# Fitting a nanobody to a DUF433 protein

How can a binder cover greasy side chains while accommodating the charges beside them? This site on a cyanobacterial DUF433 domain-containing protein poses that problem, mixing methionines, aromatic rings and a proline with acidic and polar groups.

Target sequence: MQPFTRITCDSEFMAGKPCIRHLPITVETIISMMASHYSTAEIRQTYPELEEADFKEVIAYAKWRIQETNPIDIGNKKVEKICESAT

Starting nanobody: QVQLVESGGGLVQAGGSLRLSCAASESISSFDMMGWFRQAPGPEREFVATIEISSGATYYRNSVKGRFTISRDNAKNTVYLQMNNMKPEDTAVYYCAAIRRDSGFPFLLRIYWGQGTQVTVSS

Co-folded model of the target and the binder:
């Protein structure tokens, strides 16, 4: 089941890319801005719609995606994938 | 500065139709995408329909497919939302959005919002 309440994946929206709460703001964009040394305050100047909890979930989502290398090795049936990777 | 002006909102009876317009202050060909979002009483604004300006490709949330049609008129710098067979659940403030990739930071999408137009569907 979906562990993230603020990350939206919809094949009909933004080419299925993970977005923040159905806004046209992608997880990829936020991560790229962080990697370019933008603070959360600076990112919120660009996207005033963003909330502090959104940044926490973006980081957790990115970490979760990096760790998802073998979805079956946990034992029982795996949790349903919440988003497909954007290409 | 990009400005978007919505019009066409109002009161309609269930089963009726409305057409929303969004006039842009500059050529819409300068945008990658335009679309409509809506916000009912509650915390979340939700996607309704988008159009890729260069290709003309259109996308809809599942609950409005077959009832709503997004279109554009490049000569008038305007995007439209034709809403047919309206339901009380469609009651919301409808916002026009225009989206353009930043030239200096290509993963960054600049989002321009209109001020919104109220749509109310009575039963």
């Amino acid at each position: 089941m979906q562990p993230f309440t603020r990350i939206t994946c919809d094949s009909e929206f933004m080419a299925g890319k993970p977005c923040i709460r159905h806004l046209p703001i992608t997880v990829e964009t936020i991560i790229s801005m962080m990697a370019s040394h933008y603070s959360t305050a600076e990112i919120r100047q660009t996207y005033p719609e963003l909330e502090e909890a959104d940044f926490k979930e973006v980081i957790a989502y990115a970490k979760w995606r990096i760790q998802e290398t073998n979805p079956i090795d946990i034992g029982n049936k795996k949790v349903e994938k919440i988003c497909e990777s954007a290409t | 500065q990009v400005q978007l002006v919505e019009s066409g909102g109002g009161l309609v009876q269930a089963g009726g139709s409305l057409r929303l317009s969004c006039a842009a202050s500059e050529s819409i060909s300068s945008f990658d995408m335009m679309g409509w979002f809506r916000q009912a009483p509650g915390p979340e604004r939700e996607f309704v329909a988008t159009i890729e300006i260069s290709s003309g490709a259109t996308y809809y949330r599942n609950s409005v497919k077959g009832r709503f049609t997004i279109s554009r008129d490049n000569a008038k710098n305007t995007v439209y939302l034709q809403m047919n067979n309206m339901k009380p659940e469609d009651t919301a403030v409808y916002y026009c959005a225009a989206i353009r990739r930043d030239s200096g930071f290509p993963f960054l999408l600049r989002i321009y919002w209109g001020q919104g137009t109220q749509v109310t569907v009575s039963s």

All structures and binding effects here are computed predictions, not experimental observations. Numbering runs sequentially along each chain, without an antibody scheme, and residues are the nanobody's unless assigned to the target. Each mutant is made from and compared with the incumbent, the best design so far.

## Mutant 1

Tyr59 in CDR2 rests on target Glu12, and Ile99 in CDR3 on target Pro24. Does Tyr59→Gln with Ile99→Thr lose affinity?

Prediction: Yes, affinity falls. Thr99 still meets the proline, but Gln59 only grazes the glutamate, and packing by Met33 and Lys65 is lost. Smaller, more polar side chains may support this patch less well.

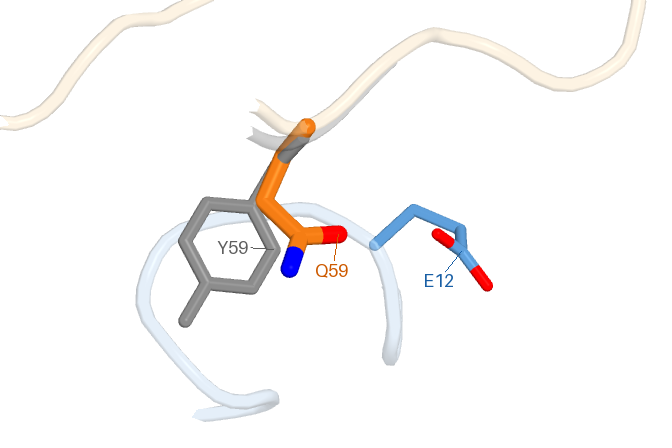
Tyr59→Gln beside target Glu12, with the old side chain gray, the new one orange and the target blue. Only one of the repeated predictions is pictured each time, with dashes for its possible hydrogen bonds; the text follows the consensus of the predictions, so the two can differ.

## Mutant 2

In CDR3, the Leu109 backbone hydrogen-bonds to target Tyr47, while Ile111 nestles against target Pro24, Ile25 and Tyr47. Should we worry about Leu109→Ile with Ile111→Phe?

Prediction: Yes, binding worsens greatly. No reliable complex emerges. The ring may be too bulky for the space at 111, though either replacement could be responsible.

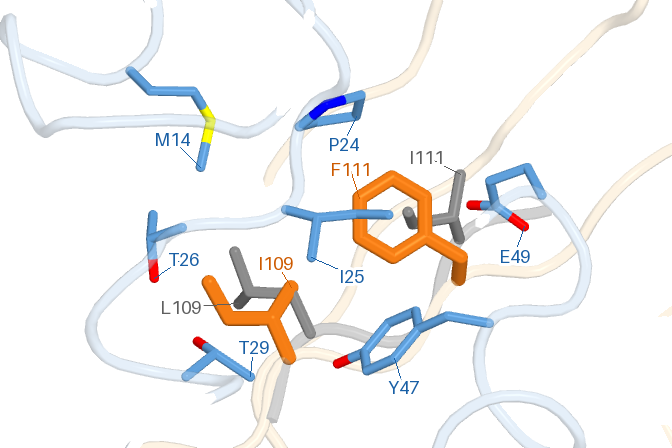
Ile111→Phe and Leu109→Ile near target Pro24, Ile25 and Tyr47.

## Mutant 3

Tyr59 lies against target Glu12, and Ile111 against target Pro24, Ile25 and Tyr47. Can we make Tyr59→Arg and Ile111→Phe without losing binding?

Prediction: No, binding drops steeply. The nanobody cannot be placed with confidence. Phe111 is shared with the previous mutant, which strengthens the suspicion of crowding.

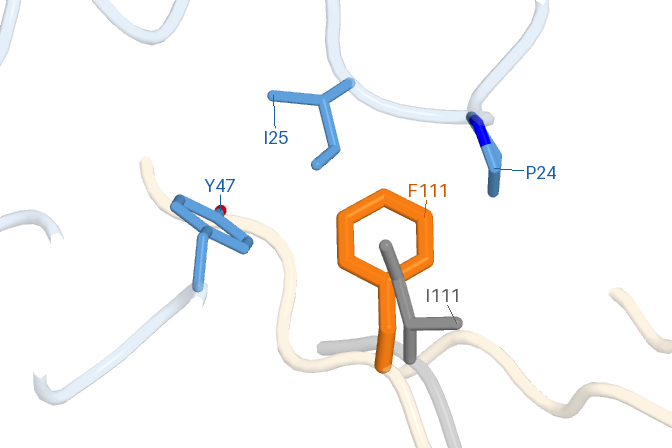
Ile111→Phe beside target Pro24, Ile25 and Tyr47.

## Mutant 4

Leu109 bonds through its backbone to target Tyr47, and its neighbor Arg110 grazes target Thr46. With Leu109→Thr and Arg110→Leu, does binding drop?

Prediction: Yes, it drops. Thr109 keeps the bond, and Leu110 makes no lasting contact. So small a change in contacts does not explain the loss.

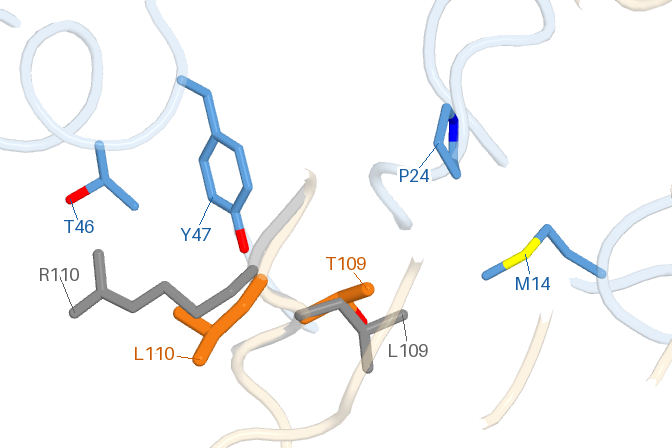
Leu109→Thr and Arg110→Leu near target Thr46 and Tyr47.

## Mutant 5

Leu108 in CDR3 touches target Met33, Thr46 and Tyr47, and the Leu109 backbone bonds to that tyrosine. What is the verdict on Leu108→Ile with Leu109→Arg?

Prediction: Favorable; binding goes up, and this mutant becomes the incumbent. Ile108 packs only against target Met33. Arg109 keeps the backbone bond and reaches target Met14, despite approaching the target's like-charged Lys17. That reach, or a better fit of the branched isoleucine, may account for the gain.

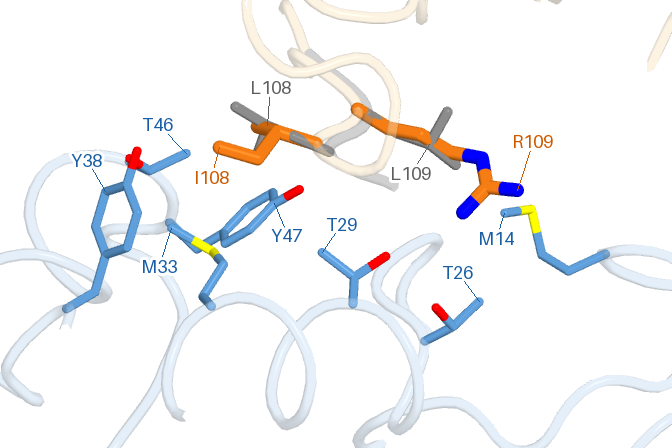
Leu108→Ile and Leu109→Arg near target Met14, Met33, Thr46 and Tyr47.

## Mutant 6

Tyr59 now only brushes target Glu12, as Arg110 does target Thr46. Does Tyr59→Lys with Arg110→Tyr lose affinity?

Prediction: Yes, a great deal. Yet Lys59 forms a salt bridge with the glutamate and Tyr110 settles against the threonine, so the contacts do not explain it. Exposed salt bridges often earn little, because both charges must shed water.

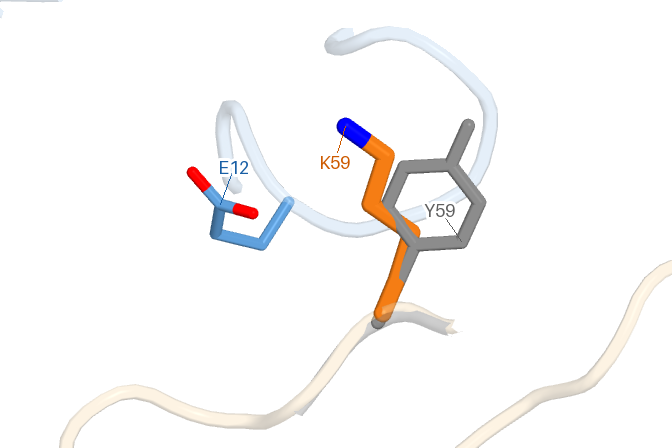
Tyr59→Lys beside target Glu12.

## Mutant 7

Tyr59 skims target Glu12, and Ile99 leans on target Pro24. Is Tyr59→Leu with Ile99→Phe cause for concern?

Prediction: Yes, binding is much weaker. There is no dependable arrangement to inspect, but a rigid ring at 99 may not fit beside the proline.

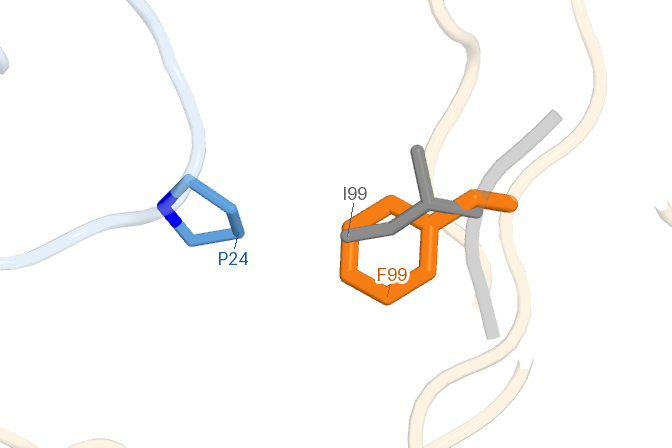
Ile99→Phe beside target Pro24.

## Mutant 8

Ile99 and Ile111 share target Pro24, and Ile111 also meets target Ile25 and Tyr47. Can we safely order Ile99→Leu with Ile111→Trp?

Prediction: No, binding falls sharply. The bound geometry is uncertain. Leucine preserves size whereas tryptophan adds considerable bulk, making 111 the likelier cause.

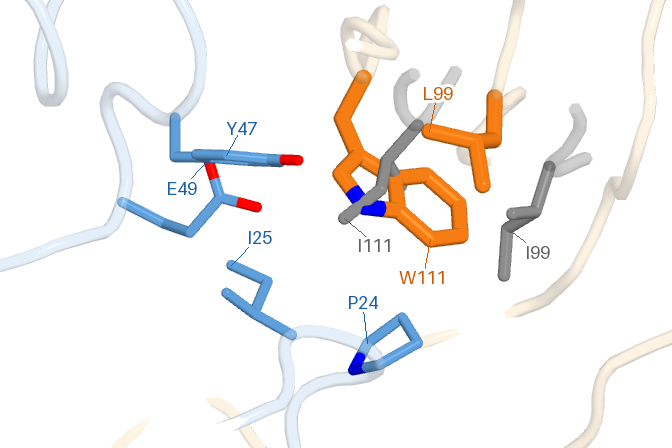
Ile111→Trp and Ile99→Leu near target Pro24, Ile25, Tyr47 and Glu49.

## Mutant 9

Tyr59 lightly touches target Glu12, and Ile108 sits on target Met33. Judge Tyr59→Ser with Ile108→Thr: does binding drop?

Prediction: Yes, by a wide margin. Ser59 stays peripheral, Thr108 touches target Thr29 and Met33, and Phe105 gains packing. However, Phe107 loses its backbone hydrogen bond to target Thr29, and Arg109 leaves target Met14. A polar group at 108 may unsettle CDR3.

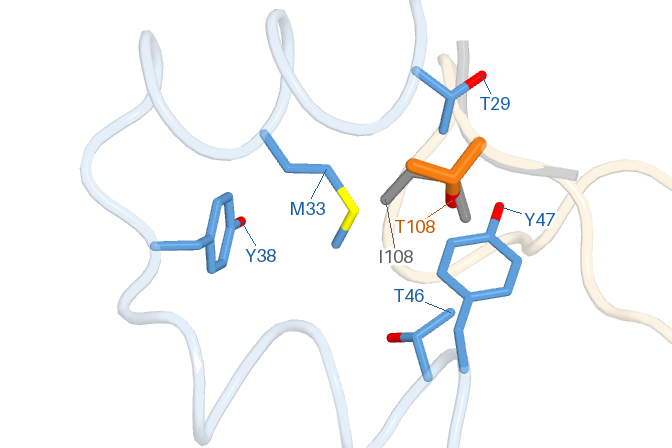
Ile108→Thr near target Thr29 and Met33.

## Mutant 10

Thr50 in CDR2 grazes target Phe13, while Ile108 contacts target Met33. How would you rate Thr50→Pro with Ile108→Pro?

Prediction: Very unfavorable; binding plunges. No convincing complex forms. Proline restricts the backbone and removes its amide hydrogen, so either replacement could distort the binding surface.

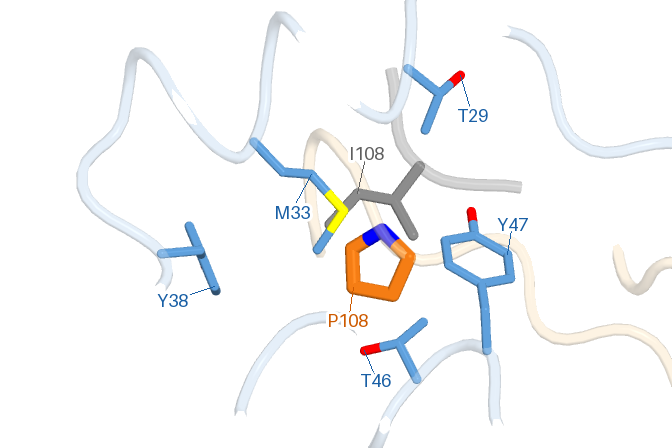
Ile108→Pro near target Thr29, Met33 and Tyr47.

## Mutant 11

Ile99 touches target Pro24, while Ser103 in CDR3 has no regular partner. Does Ile99→Leu with Ser103→Arg lose affinity?

Prediction: No, it gains affinity, and both replacements join the incumbent. Leu99 spans target Met14 and Pro24, although Arg109 gives up that methionine and Trp113 leaves target Leu23. Arg103 finds no steady contact. Leucine's shape plausibly fills the space better, but the added charge could also matter.

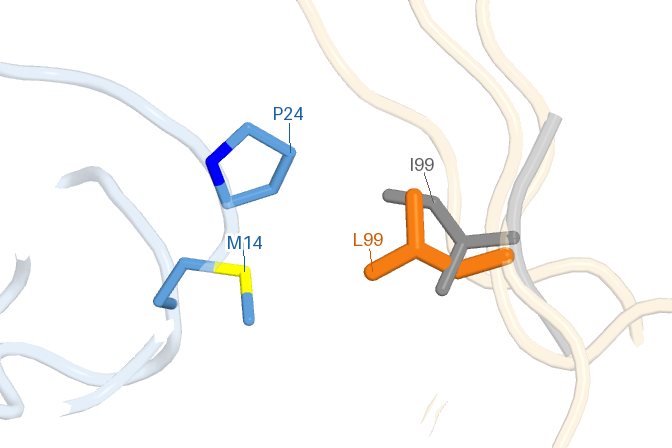
Ile99→Leu beside target Met14 and Pro24.

## Mutant 12

Leu99 bridges target Met14 and Pro24. Phe107 in CDR3 covers target Ser32 and Met33, its backbone bonded to target Thr29. Should Leu99→Ile with Phe107→Trp worry us?

Prediction: Yes, binding suffers badly. Ile99 loses target Met14 and Trp107 loses target Met33, while their other contacts persist. Poorer packing against these methionines probably contributes.

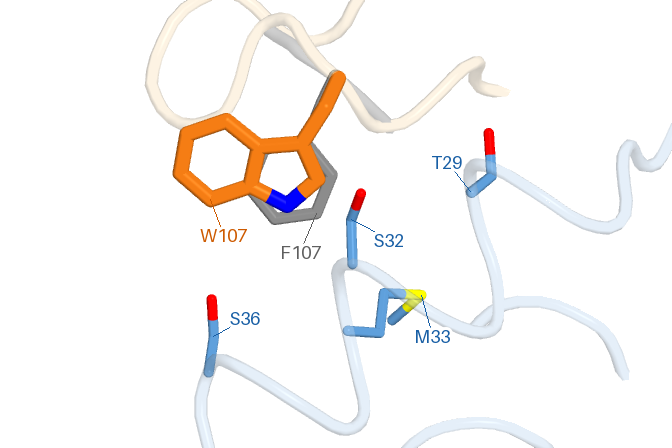
Phe107→Trp near target Thr29, Ser32, Met33 and Ser36.

## Mutant 13

Leu99 contacts target Met14 and Pro24, and the Arg109 backbone bonds to target Tyr47. Can we make Leu99→Ile and Arg109→Leu at no cost?

Prediction: No, binding declines. Leu109 retains the bond and Phe47 picks up target His22, but Ile99 reaches only the proline. The lost methionine contact is again a plausible cause.

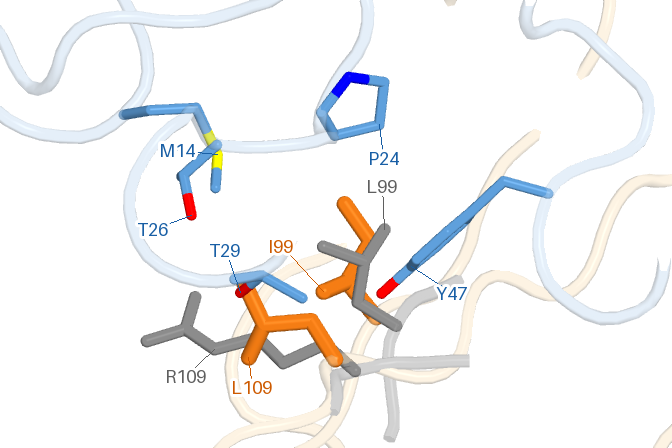
Arg109→Leu and Leu99→Ile near target Met14, Pro24 and Tyr47.

## Mutant 14

Tyr59 scarcely reaches target Glu12, and Phe105 in CDR3 just brushes target Tyr38. With Tyr59→His and Phe105→Met, does binding drop?

Prediction: No, it climbs, making this the incumbent. His59 hydrogen-bonds to the glutamate, and Met105 lies against the tyrosine. A compact donor and a flexible hydrophobic chain seem to suit these partners, though their contributions cannot be separated.

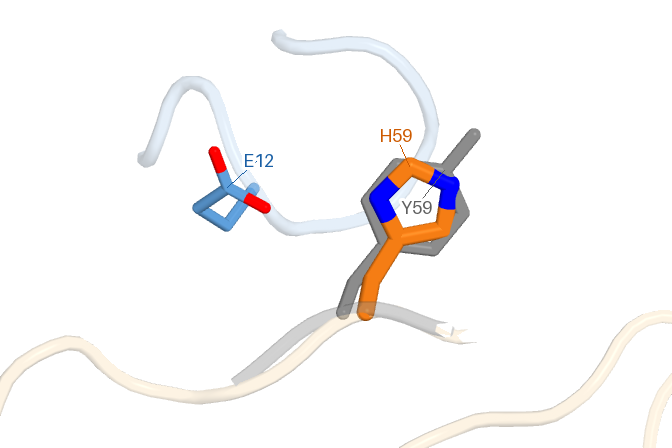
Tyr59→His beside target Glu12.

## Mutant 15

Leu99 covers target Met14 and Pro24, and Ile111 meets target Pro24, Ile25 and Tyr47. What verdict does Leu99→Ser with Ile111→Tyr deserve?

Prediction: Strongly unfavorable; binding goes far down. No trustworthy placement results. Serine may leave a hydrophobic patch uncovered while tyrosine crowds the adjoining space.

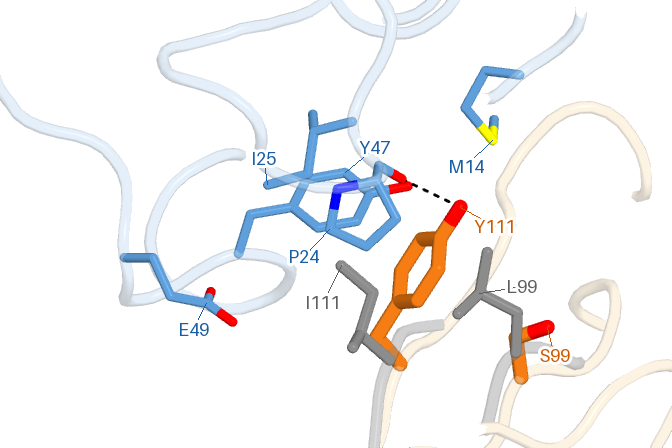
Ile111→Tyr and Leu99→Ser near target Met14, Pro24, Ile25 and Tyr47.

## Mutant 16

Phe107 rests on target Ser32 and Met33, and the Arg109 backbone holds target Tyr47. Does Phe107→Ile with Arg109→Gln lose affinity?

Prediction: Yes, heavily. The complex is too uncertain to assign contacts. Isoleucine may be a poor substitute for a flat ring against the target helix.

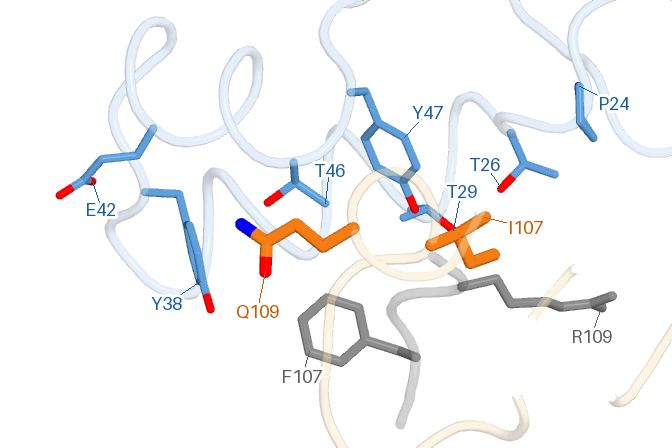
Phe107→Ile and Arg109→Gln, laid onto the incumbent's pose, near target Thr29 and Tyr47.

## Mutant 17

Phe107 lies across target Ser32 and Met33, while Arg110 skims target Thr46. Should we fear for binding with Phe107→Glu and Arg110→Val?

Prediction: Yes, it weakens severely. No binding mode is well defined. Burying a carboxylate against methionine would be costly, and losing the arginine may add to the damage.

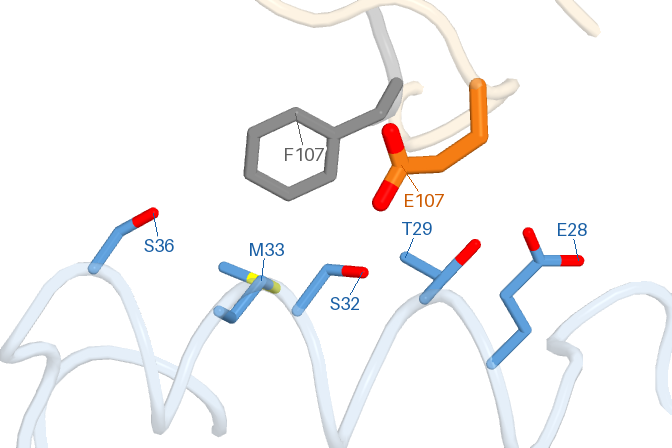
Phe107→Glu, laid onto the incumbent's pose, near target Glu28, Ser32 and Met33.

## Mutant 18

With Phe107 on target Ser32 and Met33, and Arg110 grazing target Thr46, can we order Phe107→Gly with Arg110→Glu and keep binding?

Prediction: No, much of it goes. Gly107 makes a backbone hydrogen bond to target Thr29, Glu110 has no stable partner, and Trp113 regains target Leu23. The new contacts apparently cannot offset removing the ring and reversing the charge.

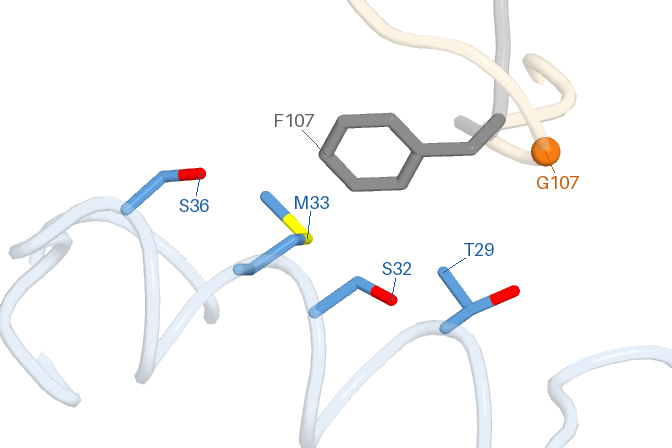
Phe107→Gly near target Thr29, Ser32 and Met33.

## Mutant 19

Again Phe107 covers target Ser32 and Met33, and Arg110 brushes target Thr46. What is your verdict on Phe107→Tyr with Arg110→Tyr?

Prediction: Unfavorable; binding falls greatly. Tyr107 keeps the packing and hydrogen-bonds to target Thr29 and Ser36, while Tyr110 lies against target Thr46. However, His59 loses its bond to target Glu12, and Arg109 nears target Lys17. These shifts may not explain so large a loss. Every mutant replacing Arg110 fares worse, hinting at a role in loop shape or overall charge.

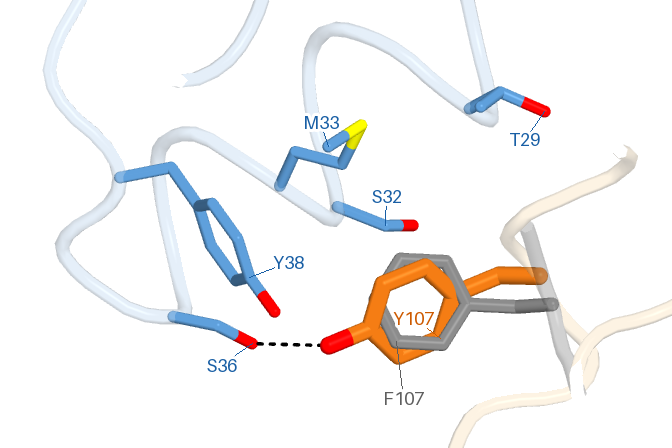
Phe107→Tyr near target Thr29, Ser32, Met33 and Ser36.

## What this target wants

The best design is mutant 14, predicted to bind far better than the start. It carries Tyr59→His, Ile99→Leu, Ser103→Arg, Phe105→Met, Leu108→Ile and Leu109→Arg.

Final sequence: QVQLVESGGGLVQAGGSLRLSCAASESISSFDMMGWFRQAPGPEREFVATIEISSGATHYRNSVKGRFTISRDNAKNTVYLQMNNMKPEDTAVYYCAALRRDRGMPFIRRIYWGQGTQVTVSS

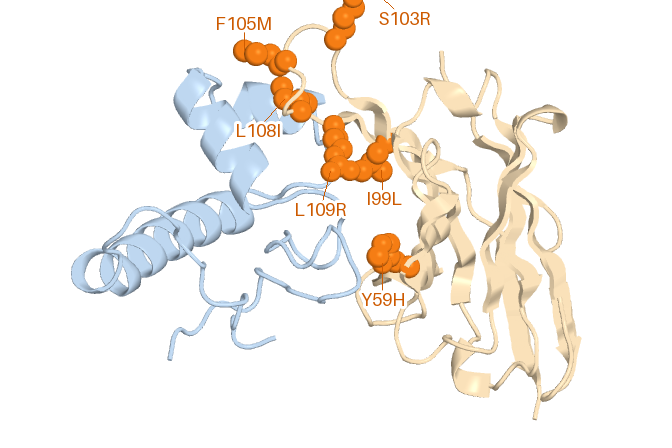
The final complex, with the target pale blue, the nanobody pale orange and the changed side chains as orange spheres.

Because replacements come in pairs, preferences at single positions are inferences. The predictions favor closely fitted hydrophobic side chains in CDR3: Leu99 on target Met14 and Pro24, Ile111 on target Pro24, Ile25 and Tyr47, Phe107 and Ile108 around target Met33, and Met105 on target Tyr38. The framework aromatics Phe37, Phe47 and Trp113, never varied, extend this surface over target Phe13 and Pro24.

Among polar contacts, the favored design meets target Glu12 with a hydrogen bond from His59 and a salt bridge from Lys65. Trp113 bonds to target Glu49, and the Arg109 backbone to target Tyr47.

The predictions argue against aromatic rings at 99 or 111, small polar residues at 99 or 108, proline at 50 or 108, and replacing Phe107 or Arg110. They favor modest adjustments of shape that keep the hydrophobic patch covered, and they do not reliably reward extra contacts.